# Greasy Helices, Prolines and a Buried Charge: Questions on a Minibinder Interface

How does a small protein hold a surface that is mostly oil, but not entirely? The site here, on a DUF2783 domain-containing protein from Rhizobiaceae, offers helices lined with leucine, isoleucine, valine and phenylalanine, beside a loop rich in proline. Set among them are a few polar groups and a negative charge. A binder has to cover the greasy parts without stranding the polar ones.

All structures and binding effects below are computed estimates, and no experiment has tested them.

Target sequence: MKTIDNSTHTIAKPPLSPPDISLVERAFLRSLDMLHLSTRDPEAVRLAALAIHLFQTGLHDEDFLRRALLEAGEQRDDR

Starting binder, 75 residues: PNIFSPRVIFLIALVEAVIAAVRNSGNYEYYKPVIRYYIELLERFKEEVKEEGDEEDEEVIEELIDILKKLLKKL

Computed backbone of the complex, before any changes:
């Protein structure tokens, strides 16, 4: 397996462009809605951070990103 | 209920991610243009929120801009 660079440790990737930010935001907002999370819940903050991280590691598909966020949100809650 | 809108929560996370990247990398020269870009982006969002009349969201965005400007000057 060949990786193009080793910057994954430093998060040295280029910043999100305006359309990238919109894409990530849409995926995040949709996942909050599907999880029925309020903005008051600290989980919402964690999922926002996760969304940005996943995009920067290569998850550029809006639907795929949303699914990953939904899965991460469901895994936290074992009620 | 709500402290901030979902957009503001997302913007907080965006700013925290770049601060963490600067801290973890130690490569300040690489991140200077990134921080300038994010400041400009936040200024645009602040104007949108101001036009919508949401003073609480506007205040938070302004604090994020201030944090990034201080970080940029330190670099």

The binder meets the target with two helices, helix 1 and helix 2, joined by a loop. In the starting model, helix 1 lies along the target's helices, where R7 forms a salt bridge with the target's E25 and F10 sits among the target's I21, V24, F28 and I52. Helix 2 covers the target's prolines P15 and P18.

Each round makes one or more swaps in the incumbent, the best design so far, and compares the result with it. A swap that does better becomes part of the new incumbent. Try to answer each question before reading on.

## A17D

Q: A17 sits on helix 1 of the binder. How would you describe the impact of A17D on binding?

A: Negative, most likely; the incumbent stays. A17 makes only light contact with the target's I52. The model does not place D17 with confidence, so its new contacts can't be read. One plausible reason for the loss is that a charged side chain is a poor neighbor for a greasy isoleucine.

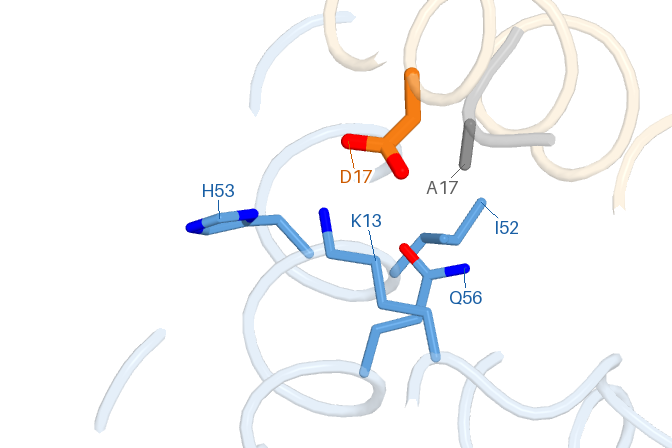
Close-up of A17D, with the old side chain in gray, the new one in orange and the target's K13, I52, H53 and Q56 in blue. In every panel, a dashed line is a polar contact in that particular model; the text counts only contacts that most of the models share.

## V34Y

Q: V34 is on helix 2. I'm tempted to drop V34Y from the panel. Would that mean missing a better binder?

A: Yes, keep it; it is predicted to bind better, and it becomes the incumbent. Both the old valine and the new tyrosine rest against the target's P15, so the partner is unchanged. The likely gain is in the quality of that contact, since a large aromatic ring can cover more of a proline than a small valine can.

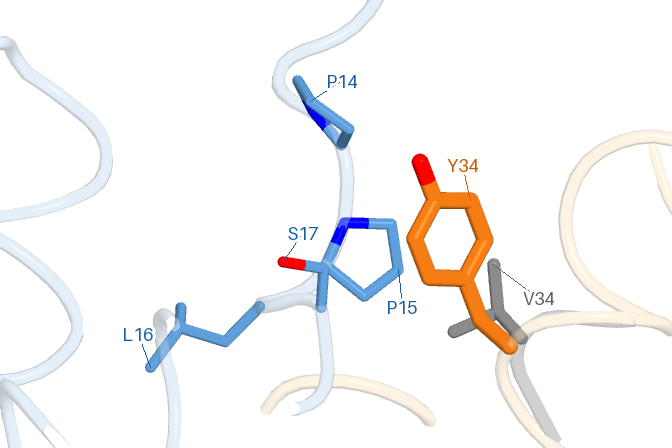
Close-up of V34Y, with the old binder laid onto the new pose and the target's P14, P15, L16 and S17 drawn.

## F45L

Q: F45 lies further along helix 2. Would the F45L variant hurt the binder's grip on the target?

A: No, binding should hold steady, and the incumbent stays. Neither F45 nor L45 has a lasting contact with the target, which fits the flat result. The new model does lose the salt bridge between the binder's R7 and the target's E25, yet the predicted binding barely moves. A single contact missing from a single model is not a verdict.

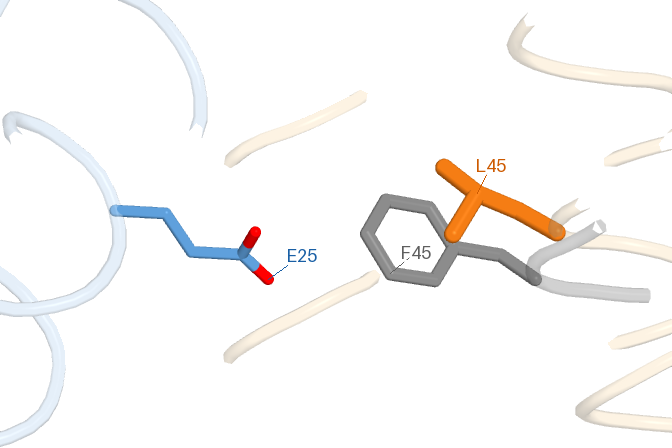
Close-up of F45L, with the target's E25 drawn.

## P6A

Q: P6 is near the start of helix 1. Would you expect P6A to loosen this binder's hold on the target?

A: No, the prediction is that it tightens it, and P6A joins the incumbent. The contacts don't explain why. P6 packs against the target's L29 and T39, while the smaller A6 only grazes F28, L29, L32 and T39. Next door, the binder's S5 gains a contact with T39, but F4 loses its backbone hydrogen bond to that same residue.

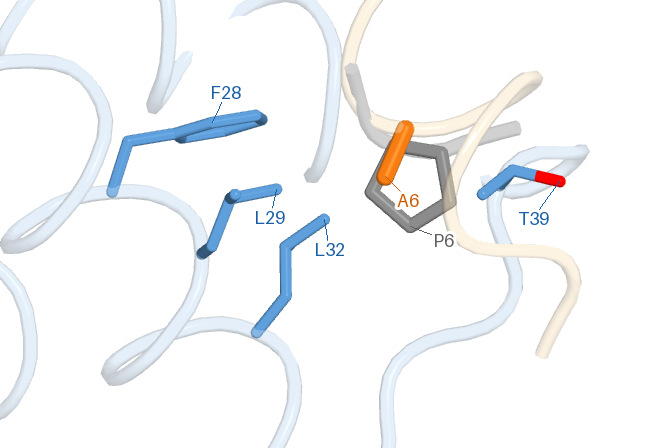
Close-up of P6A, with the target's F28, L29, L32 and T39 drawn.

## F10M

Q: F10 is in the middle of the helix 1 contact surface. Explain what F10M does to the binding of the binder.

A: It is expected to impair binding severely, so the incumbent stays. M10 still reaches the target's V24, E25, F28 and I52, and even adds A48. But the whole pose shifts: the binder's I9 loses A44, A13 loses A48 and Y30 loses P14, while A6 gains F28. Methionine is greasy but has no aromatic ring, so perhaps it can't fill this spot as phenylalanine does.

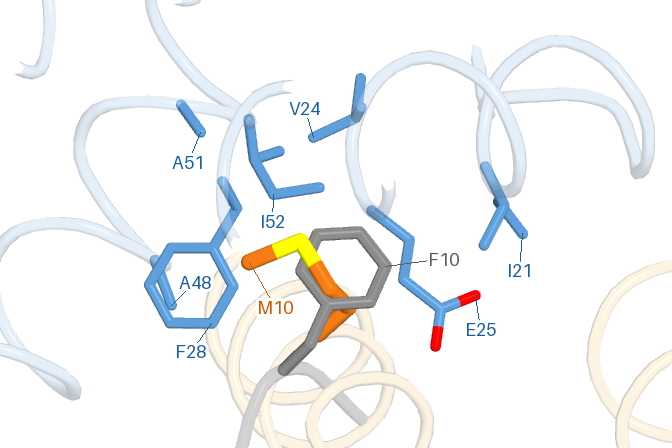
Close-up of F10M, with the target's I21, V24, E25, F28, A48, A51 and I52 drawn.

## L41Q

Q: L41 is on helix 2. How would you describe the impact of L41Q on binding?

A: Negative, most likely, and the incumbent is unchanged. L41 packs against the target's I21; Q41 keeps no stable contact with the target. The binder's Y31 picks up the target's A12, which doesn't appear to make up the difference. The likely reason is polarity: glutamine is a weak substitute for leucine beside an isoleucine.

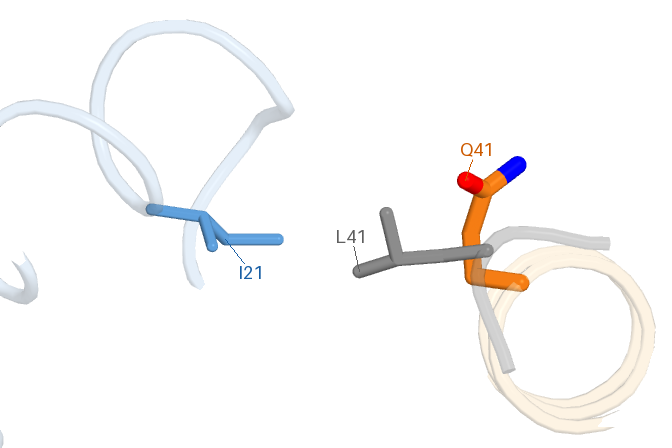
Close-up of L41Q, with the target's I21 drawn.

## A6L/R7E

Q: These two swaps are neighbors on helix 1. I'm tempted to drop A6L/R7E from the panel. Would that mean missing a better binder?

A: No, drop it; binding is predicted to decline, and the incumbent stays. L6 makes fuller contact than A6 did, packing on the target's L29, L32 and T39. R7, though, had a salt bridge with the target's E25 and a contact with L29, and E7 puts a second negative charge near E25. Repulsion there is a reasonable suspect, but the swaps come together, so the loss can't be pinned on either one. Nearby, F4 regains its backbone hydrogen bond to the target's T39 as S5 lets go of that residue.

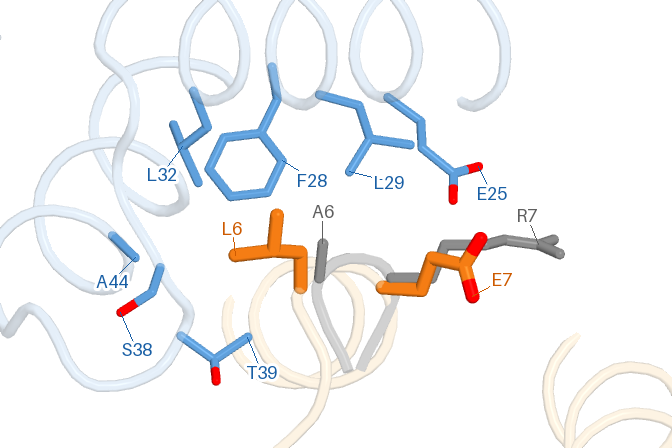
Close-up of A6L/R7E, with the target's E25, F28, L29, L32, S38, T39 and A44 drawn.

## Y37L

Q: Y37 is on helix 2. Would the Y37L variant hurt the binder's grip on the target?

A: No, binding should hold about steady, so the incumbent remains. Y37 touches the target's P18 and I21; L37 keeps P18 and gives up I21. Leucine is also greasy, which may be enough at this position.

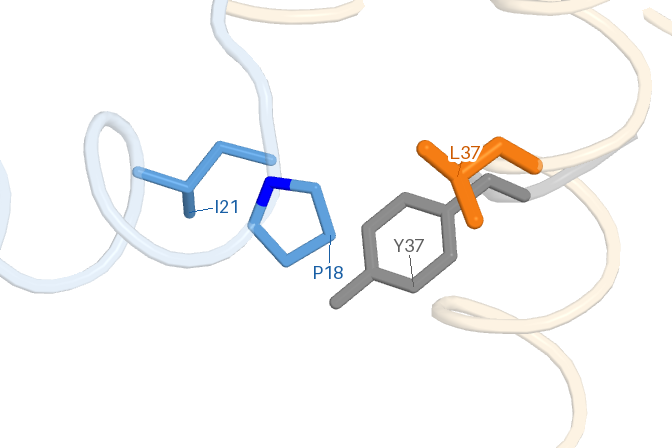
Close-up of Y37L, with the target's P18 and I21 drawn.

## F10Q/Y30D

Q: One swap is on helix 1 and the other on helix 2. Would you expect F10Q/Y30D to loosen this binder's hold on the target?

A: Yes, the predicted hold loosens a great deal, and the incumbent stays. F10 had packed against the target's V24, E25, F28 and I52, and Y30 against P14. Neither replacement is placed reliably in the model, so there are no new contacts to interpret. Two greasy aromatic side chains give way to polar ones on a greasy surface, which probably costs binding, though the round can't divide the blame.

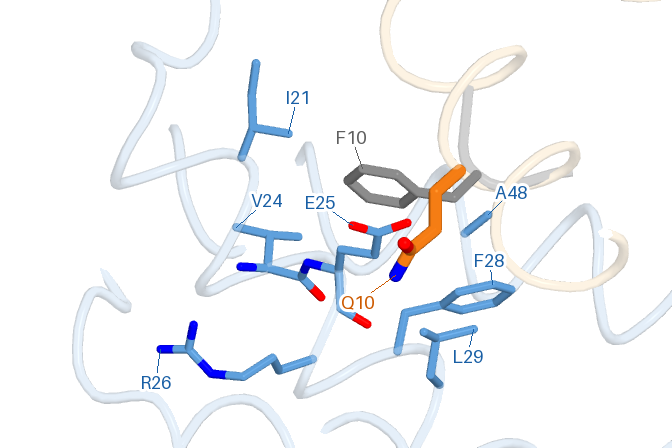
Close-up of F10Q, with the variant laid onto the earlier design's pose and the target's I21, V24, E25, R26, F28, L29 and A48 drawn.

## R7L

Q: Here R7, on helix 1, changes alone. Explain what R7L does to the binding of the binder.

A: It is predicted to impair binding badly, and the incumbent holds its place. R7 pairs with the target's E25 and also lies against L29. The model gives no trustworthy position for L7. Leucine could suit L29 but cannot answer the negative charge of E25, which is the likeliest reason for the loss. The same inference suits A6L/R7E, where the positive charge also disappears.

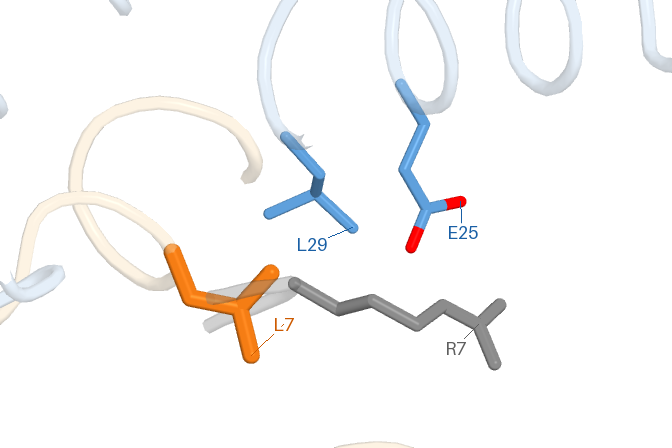
Close-up of R7L, with the target's E25 and L29 drawn.

## Y28K

Q: Y28 is near the start of helix 2. How would you describe the impact of Y28K on binding?

A: Positive, most likely, and K28 enters the incumbent. Neither the tyrosine nor the lysine has a lasting contact with the target, so the interface offers no explanation for the predicted gain.

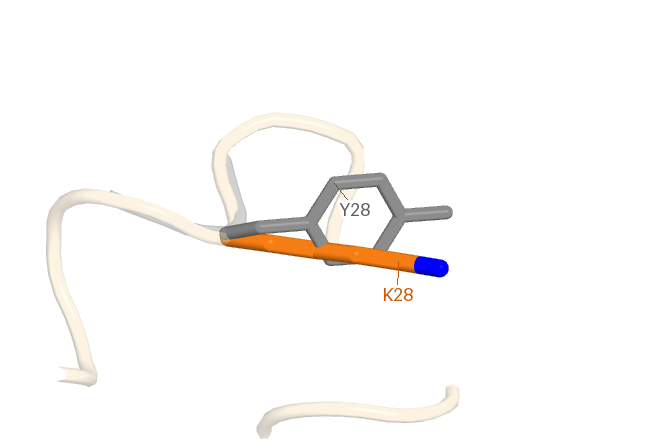
Close-up of Y28K, where no target residue is close enough to be drawn.

## F4L

Q: F4 is at the start of helix 1. I'm tempted to drop F4L from the panel. Would that mean missing a better binder?

A: Yes, keep it; it is predicted to bind better, and it becomes part of the incumbent. In the incumbent F4 has no stable contact with the target, and L4 has none either. As with Y28K, the contacts leave the improvement unexplained.

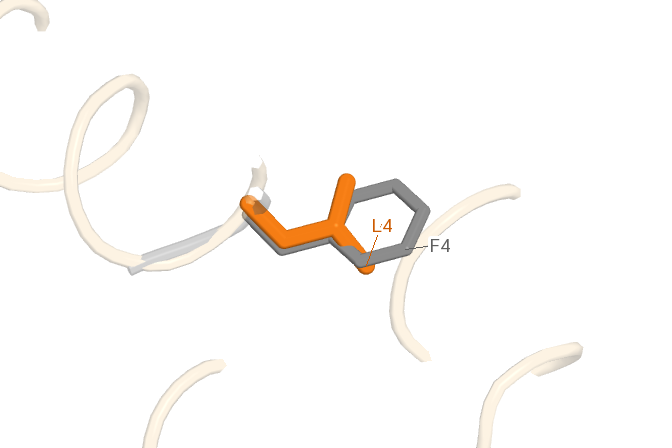
Close-up of F4L, where no target residue is close enough to be drawn.

## S25Q

Q: S25 is in the loop between the two helices. Would the S25Q variant hurt the binder's grip on the target?

A: Yes, it is expected to weaken binding greatly, so the incumbent stays. S25 only brushes the target's I11, and Q25 loses even that. The larger changes are on helix 1: S5 loses the target's T39, R7 loses L29 and I9 loses A44, while I3 gains R40 and L4 gains a backbone hydrogen bond to T39. The bulkier glutamine may disturb how the binder sits, but the contacts don't fully account for so large a drop.

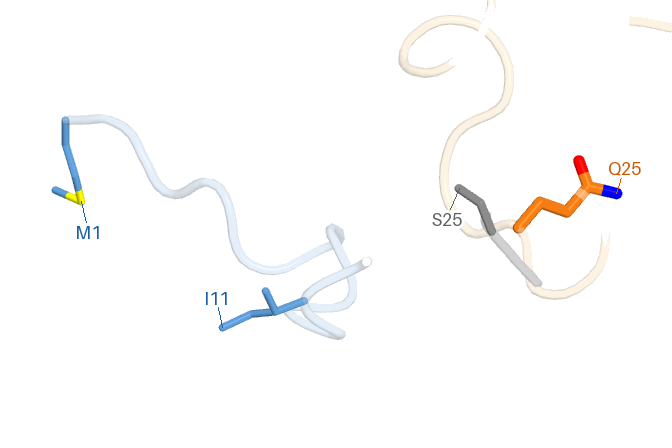
Close-up of S25Q, with the target's M1 and I11 drawn.

## L14A

Q: L14 is on helix 1. Would you expect L14A to loosen this binder's hold on the target?

A: Yes, the model expects it to loosen, and the incumbent is kept. L14 packs against the target's L16, I21 and I52, whereas A14 retains only a light touch on I52. Alanine is still nonpolar, so size is the likely issue: it is too short to cover that greasy cluster.

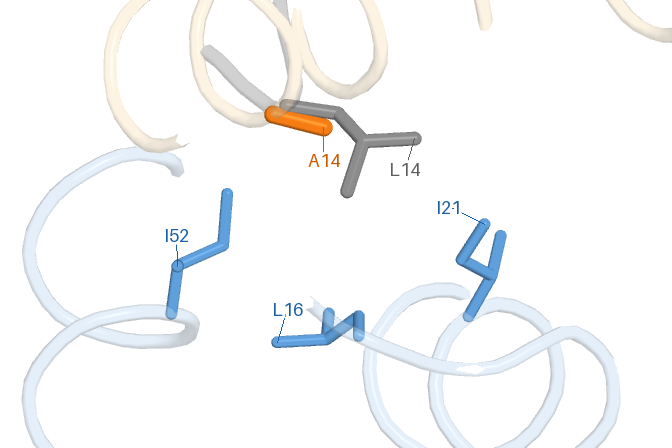
Close-up of L14A, with the target's L16, I21 and I52 drawn.

## A13K/Y38L

Q: A13 is on helix 1 and Y38 on helix 2. Explain what A13K/Y38L does to the binding of the binder.

A: It is predicted to impair binding severely, and the incumbent stays. K13 touches more of the target than A13 did, reaching V45 and A49 as well as A48. Y38 had a side-chain hydrogen bond to the backbone of the target's L16 and a contact with I21; L38 only skims I21. Elsewhere, S5 loses T39, I9 loses A44 and Y31 loses P15, against gains by I3 on R40, Y30 on A12 and L4, through its backbone, on T39. A long charged lysine among small greasy residues looks costly, but the two swaps can't be separated here.

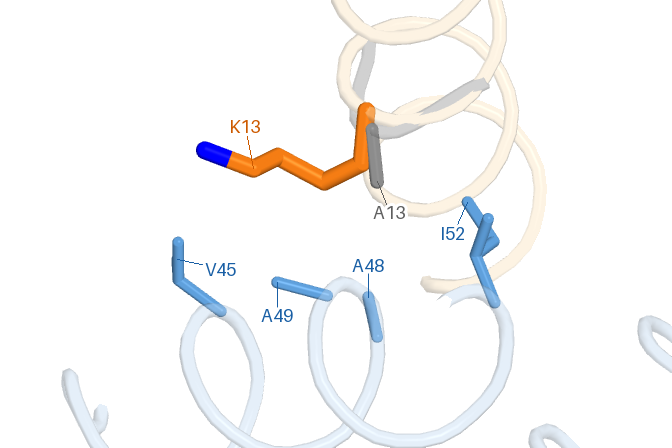
Close-up of A13K, with the target's V45, A48, A49 and I52 drawn.

## P1S/A17D

Q: A17D returns, now in a different incumbent and joined by a swap at the binder's first residue. How would you describe the impact of P1S/A17D on binding?

A: Positive, most likely, and the pair becomes the incumbent. P1 had light contact with the target's D33, L37 and T39, and S1 has no lasting contact. D17 is now placed clearly: it packs on the target's I52 and hydrogen-bonds to Q56. A polar partner for Q56 may help, but A17D alone was predicted to be worse in the starting design. Whether the reversal comes from P1S, from the earlier swaps or from both is unresolved.

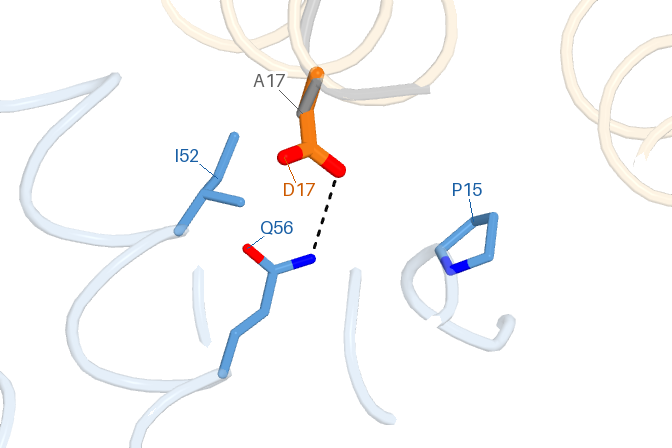
Close-up of A17D, with the target's P15, I52 and Q56 drawn.

## A13T

Q: A13 is tested alone this time. I'm tempted to drop A13T from the panel. Would that mean missing a better binder?

A: No, drop it; binding is predicted to decline sharply, and the incumbent stays. A13 sits on the target's A48, while T13 contacts I52 instead and the pose shifts. F10 loses F28, D17 loses I52 and L41 loses I21. Near the start of helix 1, S5 gains R40, and A6 gains both packing and a backbone hydrogen bond with T39. Threonine is bulkier than alanine, so this spot may simply lack room, a reading that also fits A13K/Y38L.

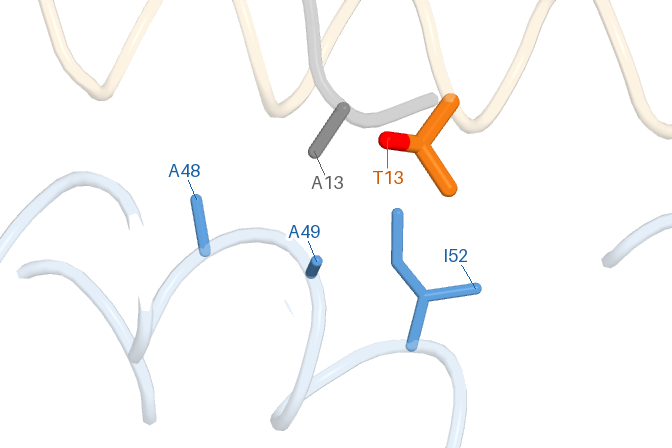
Close-up of A13T, with the target's A48, A49 and I52 drawn.

## Y30F

Q: Y30 is on helix 2. Would the Y30F variant hurt the binder's grip on the target?

A: No, predicted binding should hold steady, and the incumbent stays. Y30 packs on the target's I11 and F30 on P14, so one greasy partner replaces another. The aromatic ring remains, and the lost hydroxyl made no listed hydrogen bond to the target.

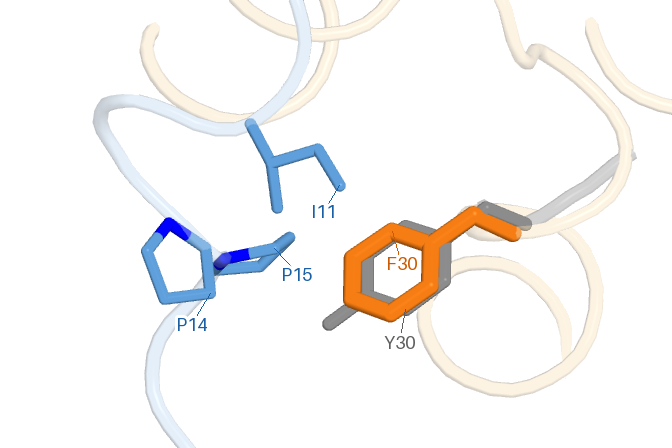
Close-up of Y30F, with the target's I11, P14 and P15 drawn.

## Y38I

Q: Y38, on helix 2, now changes alone. Would you expect Y38I to loosen this binder's hold on the target?

A: No, the predicted hold is about unchanged, and the incumbent stays. Y38 gives up its side-chain hydrogen bond to the backbone of the target's L16 and its contact with I21, and I38 has no stable contact of its own. L14 also loses L16, and V18 loses P15. In return, F10 gains I21, Y30 gains P15 and Y31 gains a side-chain hydrogen bond to the backbone of K13. These new contacts may offset the lost ones.

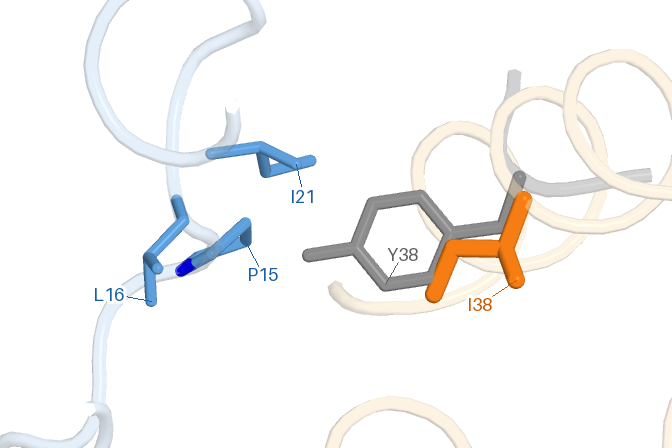
Close-up of Y38I, with the target's P15, L16 and I21 drawn.

## The design that stands

The best design is the incumbent left by P1S/A17D. It carries P1S, F4L, P6A, A17D, Y28K and V34Y, and is predicted to bind far better than the starting design.

Best design: SNILSARVIFLIALVEDVIAAVRNSGNKEYYKPYIRYYIELLERFKEEVKEEGDEEDEEVIEELIDILKKLLKKL

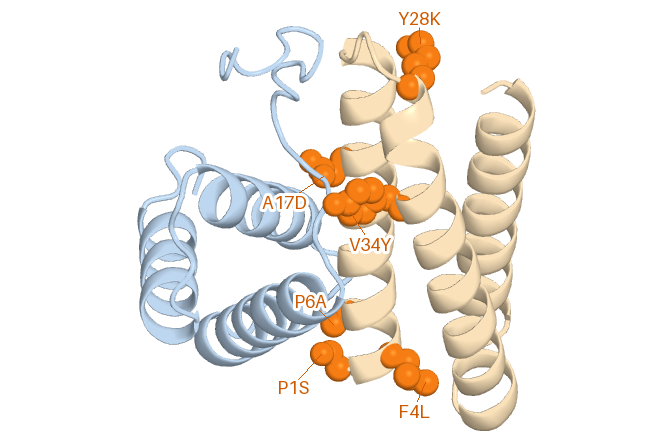
The whole final complex, with the target in pale blue, the binder in pale orange and the side chains that differ from the start as orange spheres.

## What this target wants from a binder

The predictions favor a binder whose first helix carries most of the interface. At position 7 they favor a positive charge to meet the target's E25: leucine does badly there, and glutamate does too, though only tested beside A6L. Position 10 calls for phenylalanine among the target's V24, F28 and I52, since neither methionine nor, in a paired swap, glutamine will do. Position 13 should stay small against the target's A48, and position 14 needs a full-sized greasy side chain such as leucine.

On helix 2, the predictions favor tyrosine over valine at position 34, against the target's P15, and leucine over glutamine at position 41, against I21. Other positions are more forgiving. Leucine serves as well as tyrosine at 37, phenylalanine as well as tyrosine at 30, and isoleucine as well as tyrosine at 38, despite a lost hydrogen bond.

Some lessons stay tentative. Aspartate at 17 can reach the target's Q56, but it is predicted to help only alongside P1S in an already altered design. Alanine beats proline at 6, lysine beats tyrosine at 28 and leucine beats phenylalanine at 4, all without a clear reason in the contacts. In the loop, serine at 25 is best left alone.

What to avoid, then, is losing the positive charge opposite E25, crowding position 13, and putting polar or undersized side chains where the target is greasy. Counting contacts is not enough either: F10M and A13K/Y38L both add contacts at a swapped position and are still predicted to bind far worse.